The target is a putative nickel-responsive regulator from the TACK group of archaea.

Target sequence: MPGVIRFGVSLPSDVAREFDEVISKVGYKNRSKAILDAVKSFLADLKWTMGGSERVVGSLSFLYDHGVKGLEDYLTDIEHGFRSIITAVLHIHVTDRICHKIIAVEGPAEEIKKLALKIASKKGVEQLKVNVATI

Starting nanobody binder, numbered sequentially along its chain: QVQLQESGGGLVQAGGSLRLSCAASGNTSSLNNMGWYRQAPGKEREFVAGIVLVNTRYADSVKGRFTISRDNAKNTVYLQMNSLKPEDTAVYYCAAGSGLYSVNYWGQGTQVTVSS

The predicted pose of the binder on its target:
């Protein structure tokens, strides 16, 4: 059975008070369990930001204003350039001007990050979210 | 609501240096991503450098010449630009977001002009 390691931490008092209040409201039994969950979540995020060559599967989701001149052509060109990691594309008309695009991906984490940065760079793209899992 | 304010742009000779600053104000506690993009005349806006949580990332064209850093106490991100080239001439935009690899907020931009 794995053991435990005990250590102390210091937090600003307003942050610590809010943490205690919120975790009590949602039903955590103690700080240690809540902190464990927070640490696990943070570790997953760190590993994602650090990874490069490991293979991941997931999606990029974003909104865009298809009335922006040249934006549709730019997105099409990006999709062509990253064809090797794109497994499916879903295009949804949300309003007369706003489209929702979901791009399914599988490949090296570094390539998915490059794709995300290129999409985020174009004016008219909003709310880009990247959701991936390591395989 | 987050506001981003760039400073430090200007005119510089090739081979010179500039340091850009971007100060964030408002509800900044949820920002996990801050960085810099640039747009040269007639070109698409492109990623330059960013900090996602604690990990830094650079575009290939600036790696080794530019350094991004962050002062969390001041909610400020800096871009130190060394060995500047005419090709670095652009409007530089600060960008920030709460999601990893996302942008929710943009600054107004600051002009950097590198003369030969």
């Amino acid at each position: 059975m794995p053991g435990v390691i005990r250590f102390g931490v210091s937090l600003p008092s307003d942050v610590a008070r809010e943490f205690d209040e919120v975790i009590s409201k949602v039903g955590y039994k103690n700080r240690s369990k809540a902190i464990l969950d927070a640490v696990k979540s943070f570790l997953a995020d760190l590993k994602w930001t650090m990874g490069g060559s490991e293979r991941v599967v997931g999606s990029l989701s974003f909104l865009y204003d298809h009335g922006v001149k040249g934006l549709e052509d730019y997105l099409t060109d990006i999709e062509h350039g990253f064809r090797s990691i794109i497994t499916a594309v879903l295009h949804i008309h949300v309003t007369d001007r706003i489209c929702h695009k979901i791009i399914a991906v599988e490949g090296p984490a570094e390539e998915i990050k490059k794709l995300a940065l290129k999409i985020a760079s174009k004016k008219g793209v909003e709310q880009l979210k990247v959701n991936v899992a390591t395989i | 609501q987050v506001q981003l304010q760039e400073s430090g742009g200007g005119l510089v000779q090739a081979g010179g240096s500039l340091r850009l600053s971007c100060a964030a104000s408002g509800n900044t506690s949820s920002l996990n991503n801050m960085g810099w993009y640039r747009q040269a005349p007639g070109k698409e806006r492109e990623f330059v450098a960013g900090i996602v949580l604690v990990n830094t990332r650079y575009a290939d064209s600036v790696k080794g010449r530019f350094t991004i850093s962050r002062d969390n106490a001041k909610n400020t991100v800096y871009l130190q630009m060394n060995s500047l080239k005419p090709e670095d001439t652009a409007v530089y935009y600060c960008a920030a977001g709460s999601g990893l690899y996302s942008v929710n907020y943009w600054g107004q931009g600051t002009q950097v002009t590198v003369s030969s």

All structures and outcomes described here are computed predictions, not experimental measurements.

## Mutant 1: positions 55 and 100

The binder receives tryptophan in place of Asn55 in CDR2 and tyrosine in place of Leu100 in CDR3. Asn55 touches target Thr49 and hydrogen-bonds to its backbone, while Leu100 rests against target Asp45, Trp48 and Thr49.

Versus the starting design, our reference, this mutant is probably a far weaker binder and is dropped. It has no reliable binding geometry, so contacts cannot explain the loss.

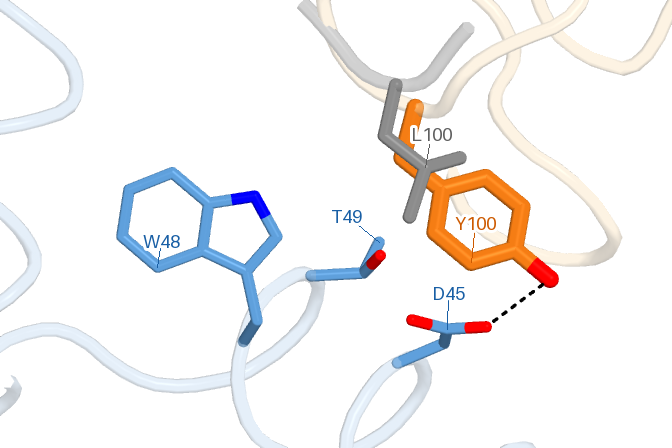
Tyrosine (orange) in place of binder Leu100 (gray), with target Asp45, Trp48 and Thr49 (blue). The close-ups each come from a single predicted structure, whose polar contacts are dashed; the text follows the consensus of the predictions, so the two can differ.

## Mutant 2: positions 52 and 53

CDR2 takes proline in place of Val52 and serine in place of Leu53. Both old residues touch target Thr49, and Leu53 also meets target Phe42, Asp45 and Leu46.

The computed outcome is strongly negative for binding, so the reference stands. The new contacts are uncertain, but serine may give up a nonpolar fit, and proline may distort the loop.

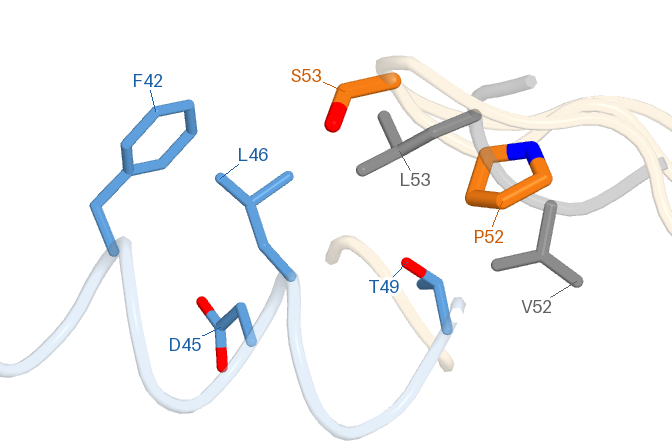
Binder substitutions Pro52 and Ser53, with target Phe42, Asp45, Leu46 and Thr49.

## Mutant 3: positions 57, 101 and 103

This mutant has histidine in place of Arg57 in CDR2, with phenylalanine in place of Tyr101 and alanine in place of Val103 in CDR3. Arg57 forms a salt bridge with target Glu110 and touches target Leu117. Tyr101 contacts target Trp48, Lys113, Leu117 and Val130, and Val103 grazes target Ala120.

Predicted affinity rises, and this mutant becomes the reference. His57 lies against target Lys113, Ala103 still grazes Ala120, and Phe101 meets target Trp48, Thr49, Lys113, Ala116 and Leu117. Binder Asp60 gains a salt bridge to target Lys114. Removing the tyrosine hydroxyl may suit the ring's largely nonpolar surroundings, though no substitution can take sole credit.

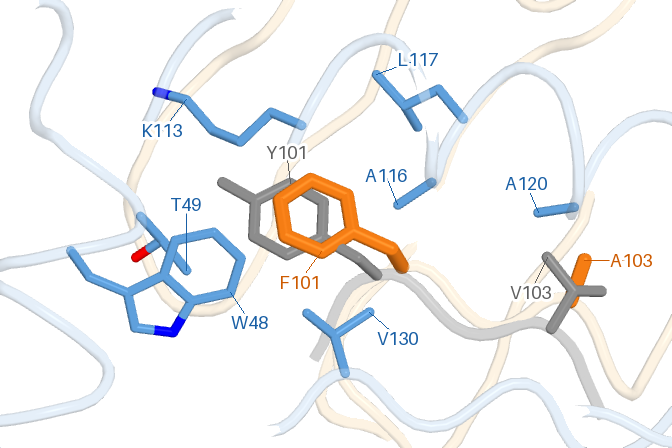
Binder substitutions Phe101 and Ala103, with target Trp48, Lys113, Ala116, Leu117 and Ala120.

## Mutant 4: positions 53 and 101

Isoleucine goes in place of Leu53, which now touches target Phe42, Asp45 and Leu46. Leucine goes in place of Phe101, which spans target Trp48 and Leu117.

The modelled strength of binding shrinks sharply, and the reference is kept. No dependable complex emerges. Both substitutions preserve hydrophobicity, which suggests that shape matters at one or both sites.

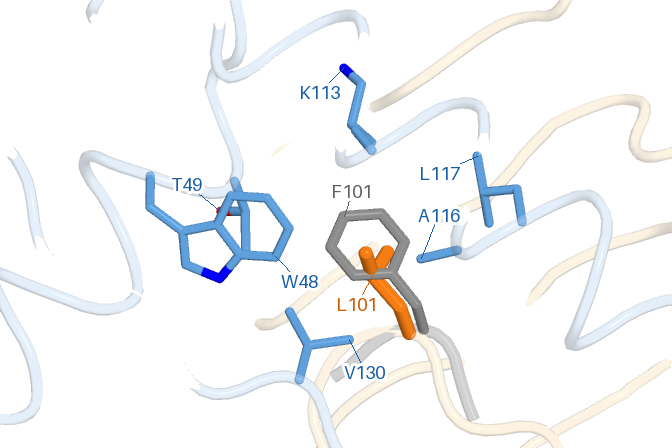
Leucine in place of binder Phe101, with target Trp48, Ala116 and Leu117.

## Mutant 5: positions 53, 100 and 102

The substitutions are tryptophan in place of Leu53, phenylalanine in place of Leu100 and asparagine in place of CDR3's Ser102. Leu53 contacts target Phe42, Asp45 and Leu46, Leu100 touches Asp45, and Ser102 brushes target Leu128.

If you make these substitutions, predicted binding goes down steeply, so none is retained. Trp53 keeps leucine's partners, Phe100 meets target Trp48, Thr49 and Lys113, and Asn102 hydrogen-bonds to the Leu128 backbone. However, binder Asn55, Asp60 and Phe101 lose their respective contacts with target Met50, Lys114 and Thr49. The added bulk may shift the binder enough to outweigh its local gains.

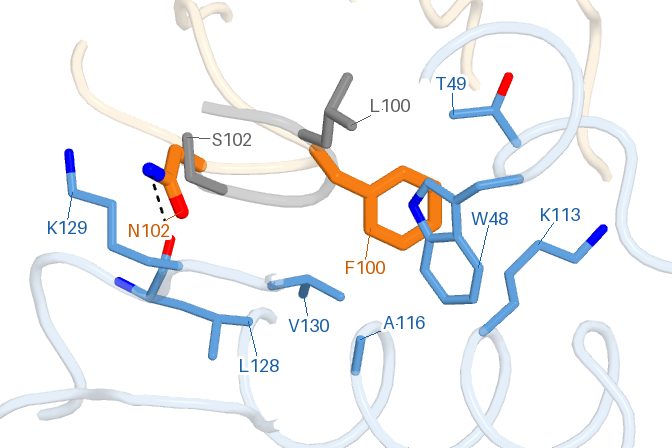
Binder substitutions Phe100 and Asn102, with target Trp48, Thr49, Lys113 and Leu128.

## Mutant 6: positions 100 and 102

Phenylalanine goes in place of Leu100, which touches target Asp45, and threonine in place of Ser102, which brushes target Leu128.

Binding is expected to stay about level with the reference, which remains in place. Phe100 covers target Asp45, Trp48 and Thr49, and Thr102 rests on Leu128. Changes elsewhere may cancel out: binder His57 gains hydrogen bonds, for example, while binder Asp60 loses its salt bridge. Because Phe100 is tolerated here, the previous loss probably involves Trp53 or Asn102.

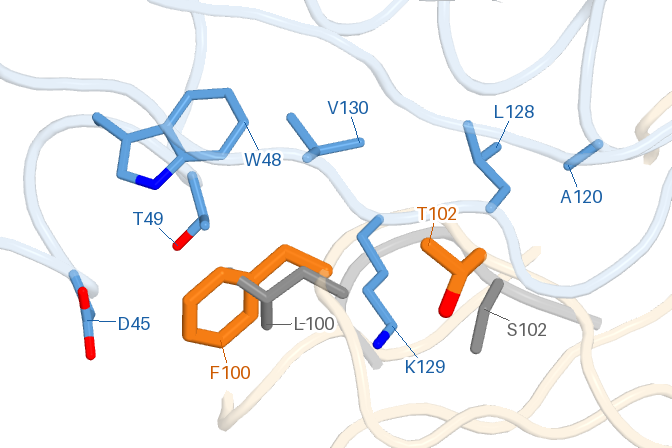
Binder substitutions Phe100 and Thr102, with target Asp45, Trp48, Thr49 and Leu128.

## Mutant 7: positions 100, 101 and 104

CDR3 takes methionine in place of Leu100, glutamine in place of Phe101 and serine in place of Asn104. On the target, the old residues respectively touch Asp45, occupy the patch around Trp48 and Leu117, and skim Gln127.

This mutant probably binds far more weakly than the reference and is discarded. Its placement is uncertain, but polar glutamine is plausibly a poor replacement for a nonpolar ring.

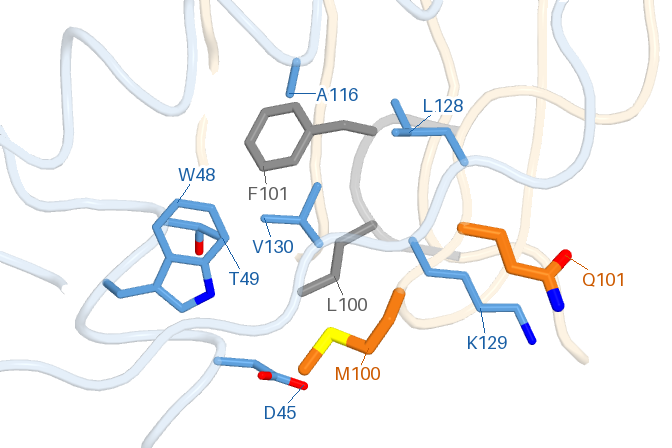
Binder substitutions Met100 and Gln101, overlaid on the reference's pose, with target Asp45, Trp48, Thr49 and Ala116.

## Mutant 8: positions 53, 55 and 101

Here serine is in place of Leu53, tyrosine in place of Asn55 and histidine in place of Phe101. Leu53 lies by target Phe42 and Leu46, and Phe101 by target Trp48 and Leu117. Asn55 hydrogen-bonds to the target's Thr49 and Leu46 backbone and touches its Met50.

Computed against the reference, the result is strongly negative for binding, and nothing is carried forward. No trustworthy contacts emerge, although making two hydrophobic positions more polar is a likely cost.

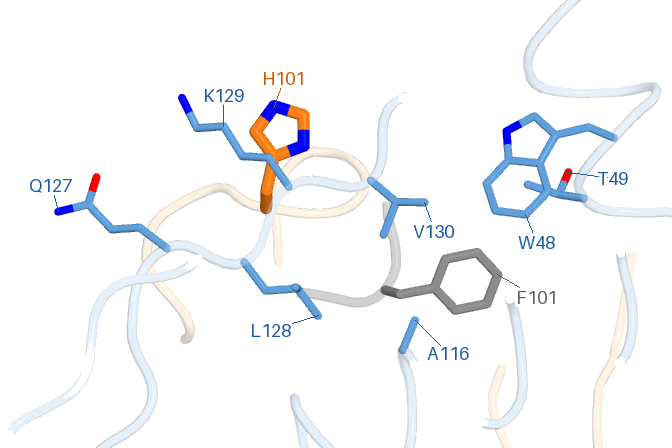
Histidine in place of binder Phe101, overlaid on the reference's pose, with target Trp48, Thr49 and Ala116.

## Mutant 9: positions 103 and 104

Leucine goes in place of Ala103 and threonine in place of Asn104. The old residues only just reach target Ala120 and Gln127, respectively.

Predicted affinity falls far below that of the reference, which stays. The binder cannot be placed with confidence. Leucine may be too bulky here, since a light contact need not mean spare room.

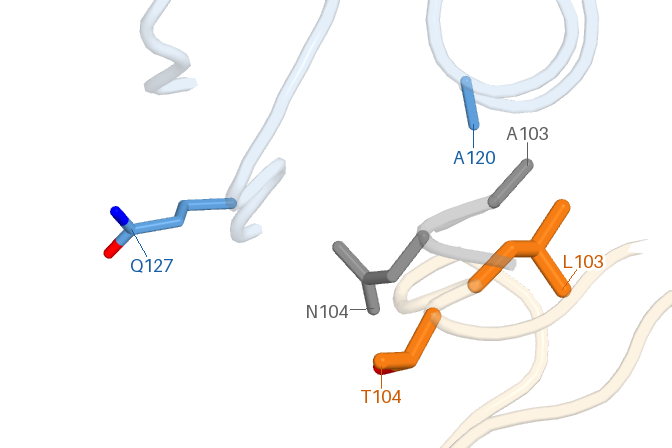
Binder substitutions Leu103 and Thr104, with target Ala120 and Gln127.

## Mutant 10: positions 33 and 104

Threonine goes in place of Asn33, a CDR1 residue with no consistent target contact, and aspartate in place of Asn104, which skims target Gln127.

The predicted strength of binding grows, making this mutant the reference. Asp104 hydrogen-bonds to the Gln127 backbone, which may steady CDR3. Thr33 still has no consistent contact, though it could contribute indirectly.

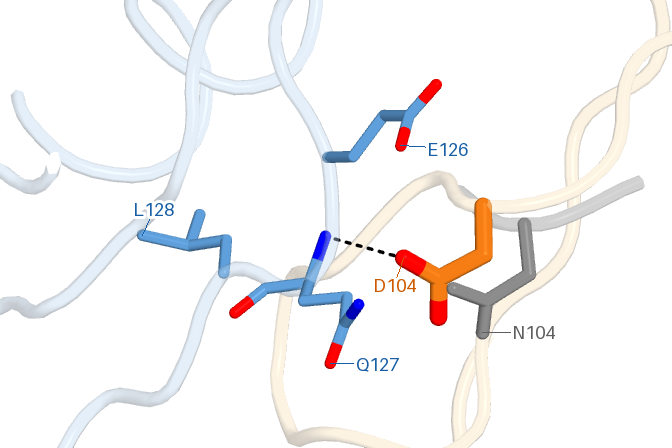
Aspartate in place of binder Asn104, with target Glu126, Gln127 and Leu128.

## Mutant 11: positions 53, 102 and 103

This mutant has asparagine in place of Leu53, aspartate in place of Ser102 and leucine in place of Ala103. Leu53 contacts target Phe42, Asp45 and Leu46, Ser102 now rests on target Leu128, and Ala103 grazes target Ala120.

If you make all three, modelled binding goes down sharply, so the reference holds. With no reliable geometry, lost nonpolar contact, a charge beside Leu128 and crowding all remain possible causes.

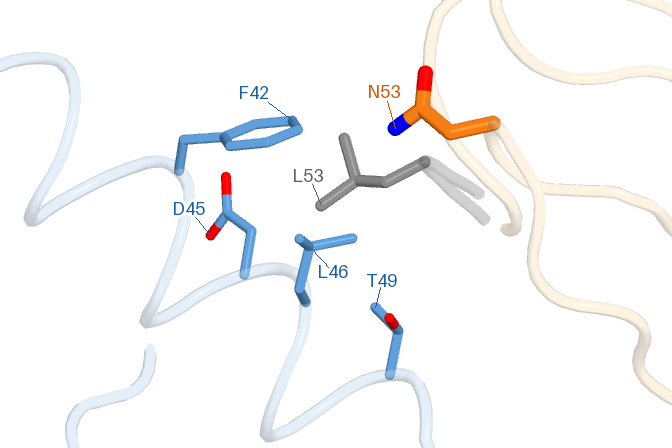
Asparagine in place of binder Leu53, with target Phe42, Asp45, Leu46 and Thr49.

## Mutant 12: positions 53 and 101

Tryptophan goes in place of Leu53, which touches target Phe42, Asp45 and Leu46, and tyrosine in place of Phe101, which spans target Trp48 and Leu117.

Binding is expected to decrease greatly relative to the reference, and both are dropped. The new contacts are unresolved. The starting design accommodates Tyr101, so suspicion leans toward bulky Trp53, though the hydroxyl may also cost something.

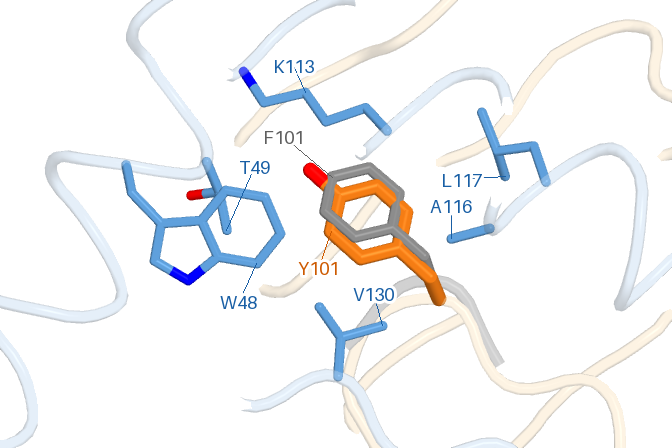
Tyrosine in place of binder Phe101, with target Trp48, Lys113, Leu117 and Val130.

## Mutant 13: positions 55 and 101

Histidine goes in place of Asn55, which hydrogen-bonds to target Thr49 and touches target Met50. Leucine goes in place of Phe101, beside target Trp48 and Leu117.

Versus the reference, this is probably much the weaker binder, and it is set aside. No convincing complex is predicted. As in mutant 4, leucine may fail to cover the surface that the ring occupies.

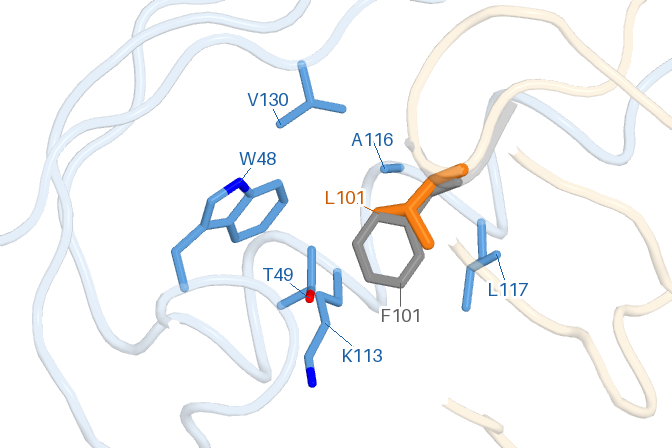
Leucine in place of binder Phe101, with target Trp48, Thr49, Ala116 and Leu117.

## Mutant 14: positions 55 and 100

Tryptophan goes in place of Asn55, which contacts target Thr49 and Met50. Tyrosine goes in place of Leu100, which now touches target Asp45 and Trp48.

The computed outcome is positive for binding, and this mutant becomes the reference. Trp55 lies against Thr49 and Met50 and hydrogen-bonds to the backbone of target Leu46. Tyr100 covers target Asp45, Trp48 and Thr49 and hydrogen-bonds to Asp45. Binder Val52 and His57 also gain contacts along this helix, whose mix of polar and nonpolar groups may suit rings that carry a hydrogen-bond donor.

The same pair fares very poorly in mutant 1. Its predicted benefit therefore seems to depend on substitutions adopted since then.

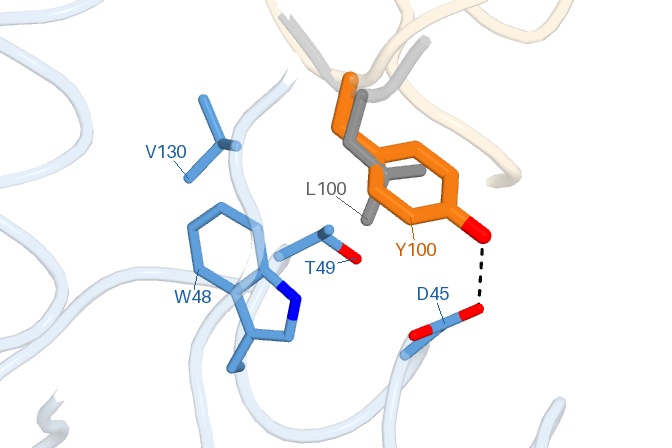
Tyrosine in place of binder Leu100, with target Asp45, Trp48, Thr49 and Val130.

## Mutant 15: positions 54, 99 and 100

CDR2 takes leucine in place of Val54, and CDR3 takes arginine in place of Gly99 and alanine in place of Tyr100. Val54 grazes target Leu46, Gly99 grazes target Leu128, and Tyr100 engages target Asp45, Trp48 and Thr49.

Predicted affinity falls steeply, and the reference is unchanged. The binder's position is uncertain, but alanine removes both ring and hydroxyl, and arginine may not fit where glycine does.

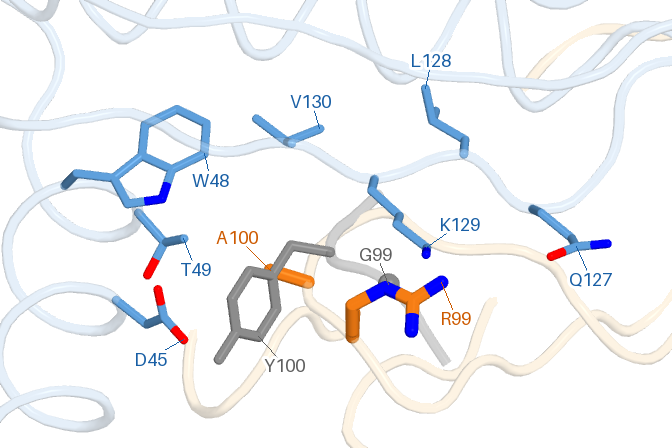
Binder substitutions Arg99 and Ala100, with target Asp45, Trp48, Thr49 and Leu128.

## What the predictions favor

Mutant 14 is the best design overall and is predicted to bind far better than the start. It carries Thr33, Trp55, His57, Tyr100, Phe101, Ala103 and Asp104.

Final sequence: QVQLQESGGGLVQAGGSLRLSCAASGNTSSLNTMGWYRQAPGKEREFVAGIVLVWTHYADSVKGRFTISRDNAKNTVYLQMNSLKPEDTAVYYCAAGSGYFSADYWGQGTQVTVSS

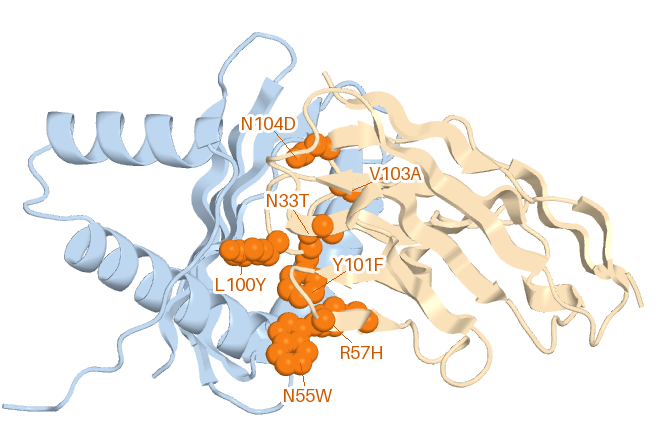
The final complex, with the target pale blue, the binder pale orange and the substituted side chains as orange spheres.

The predictions favor a binder that covers the target helix from Asp45 to Met50 with aliphatic Val52 and Leu53 and with hydrogen-bonding rings at positions 55, 57 and 100. Trp55 and Tyr100 help as a pair only after the earlier substitutions are in place. Position 101 appears to prefer a nonpolar phenylalanine, bridging target Trp48 and Leu117.

Nearby, the favored binder keeps Ser102 and Ala103 small, with Asp104 hydrogen-bonding to the target's Gln127 backbone. Its framework, never varied here, sets Tyr37 and Arg45 against target Ser121, Phe47 against target Leu117, and Glu44 in a salt bridge with target Lys122.

The predictions argue against replacing Leu53, putting leucine, glutamine or histidine at 101, or putting leucine at 103. Every such mutant is predicted to bind far more weakly, although none tests these substitutions alone.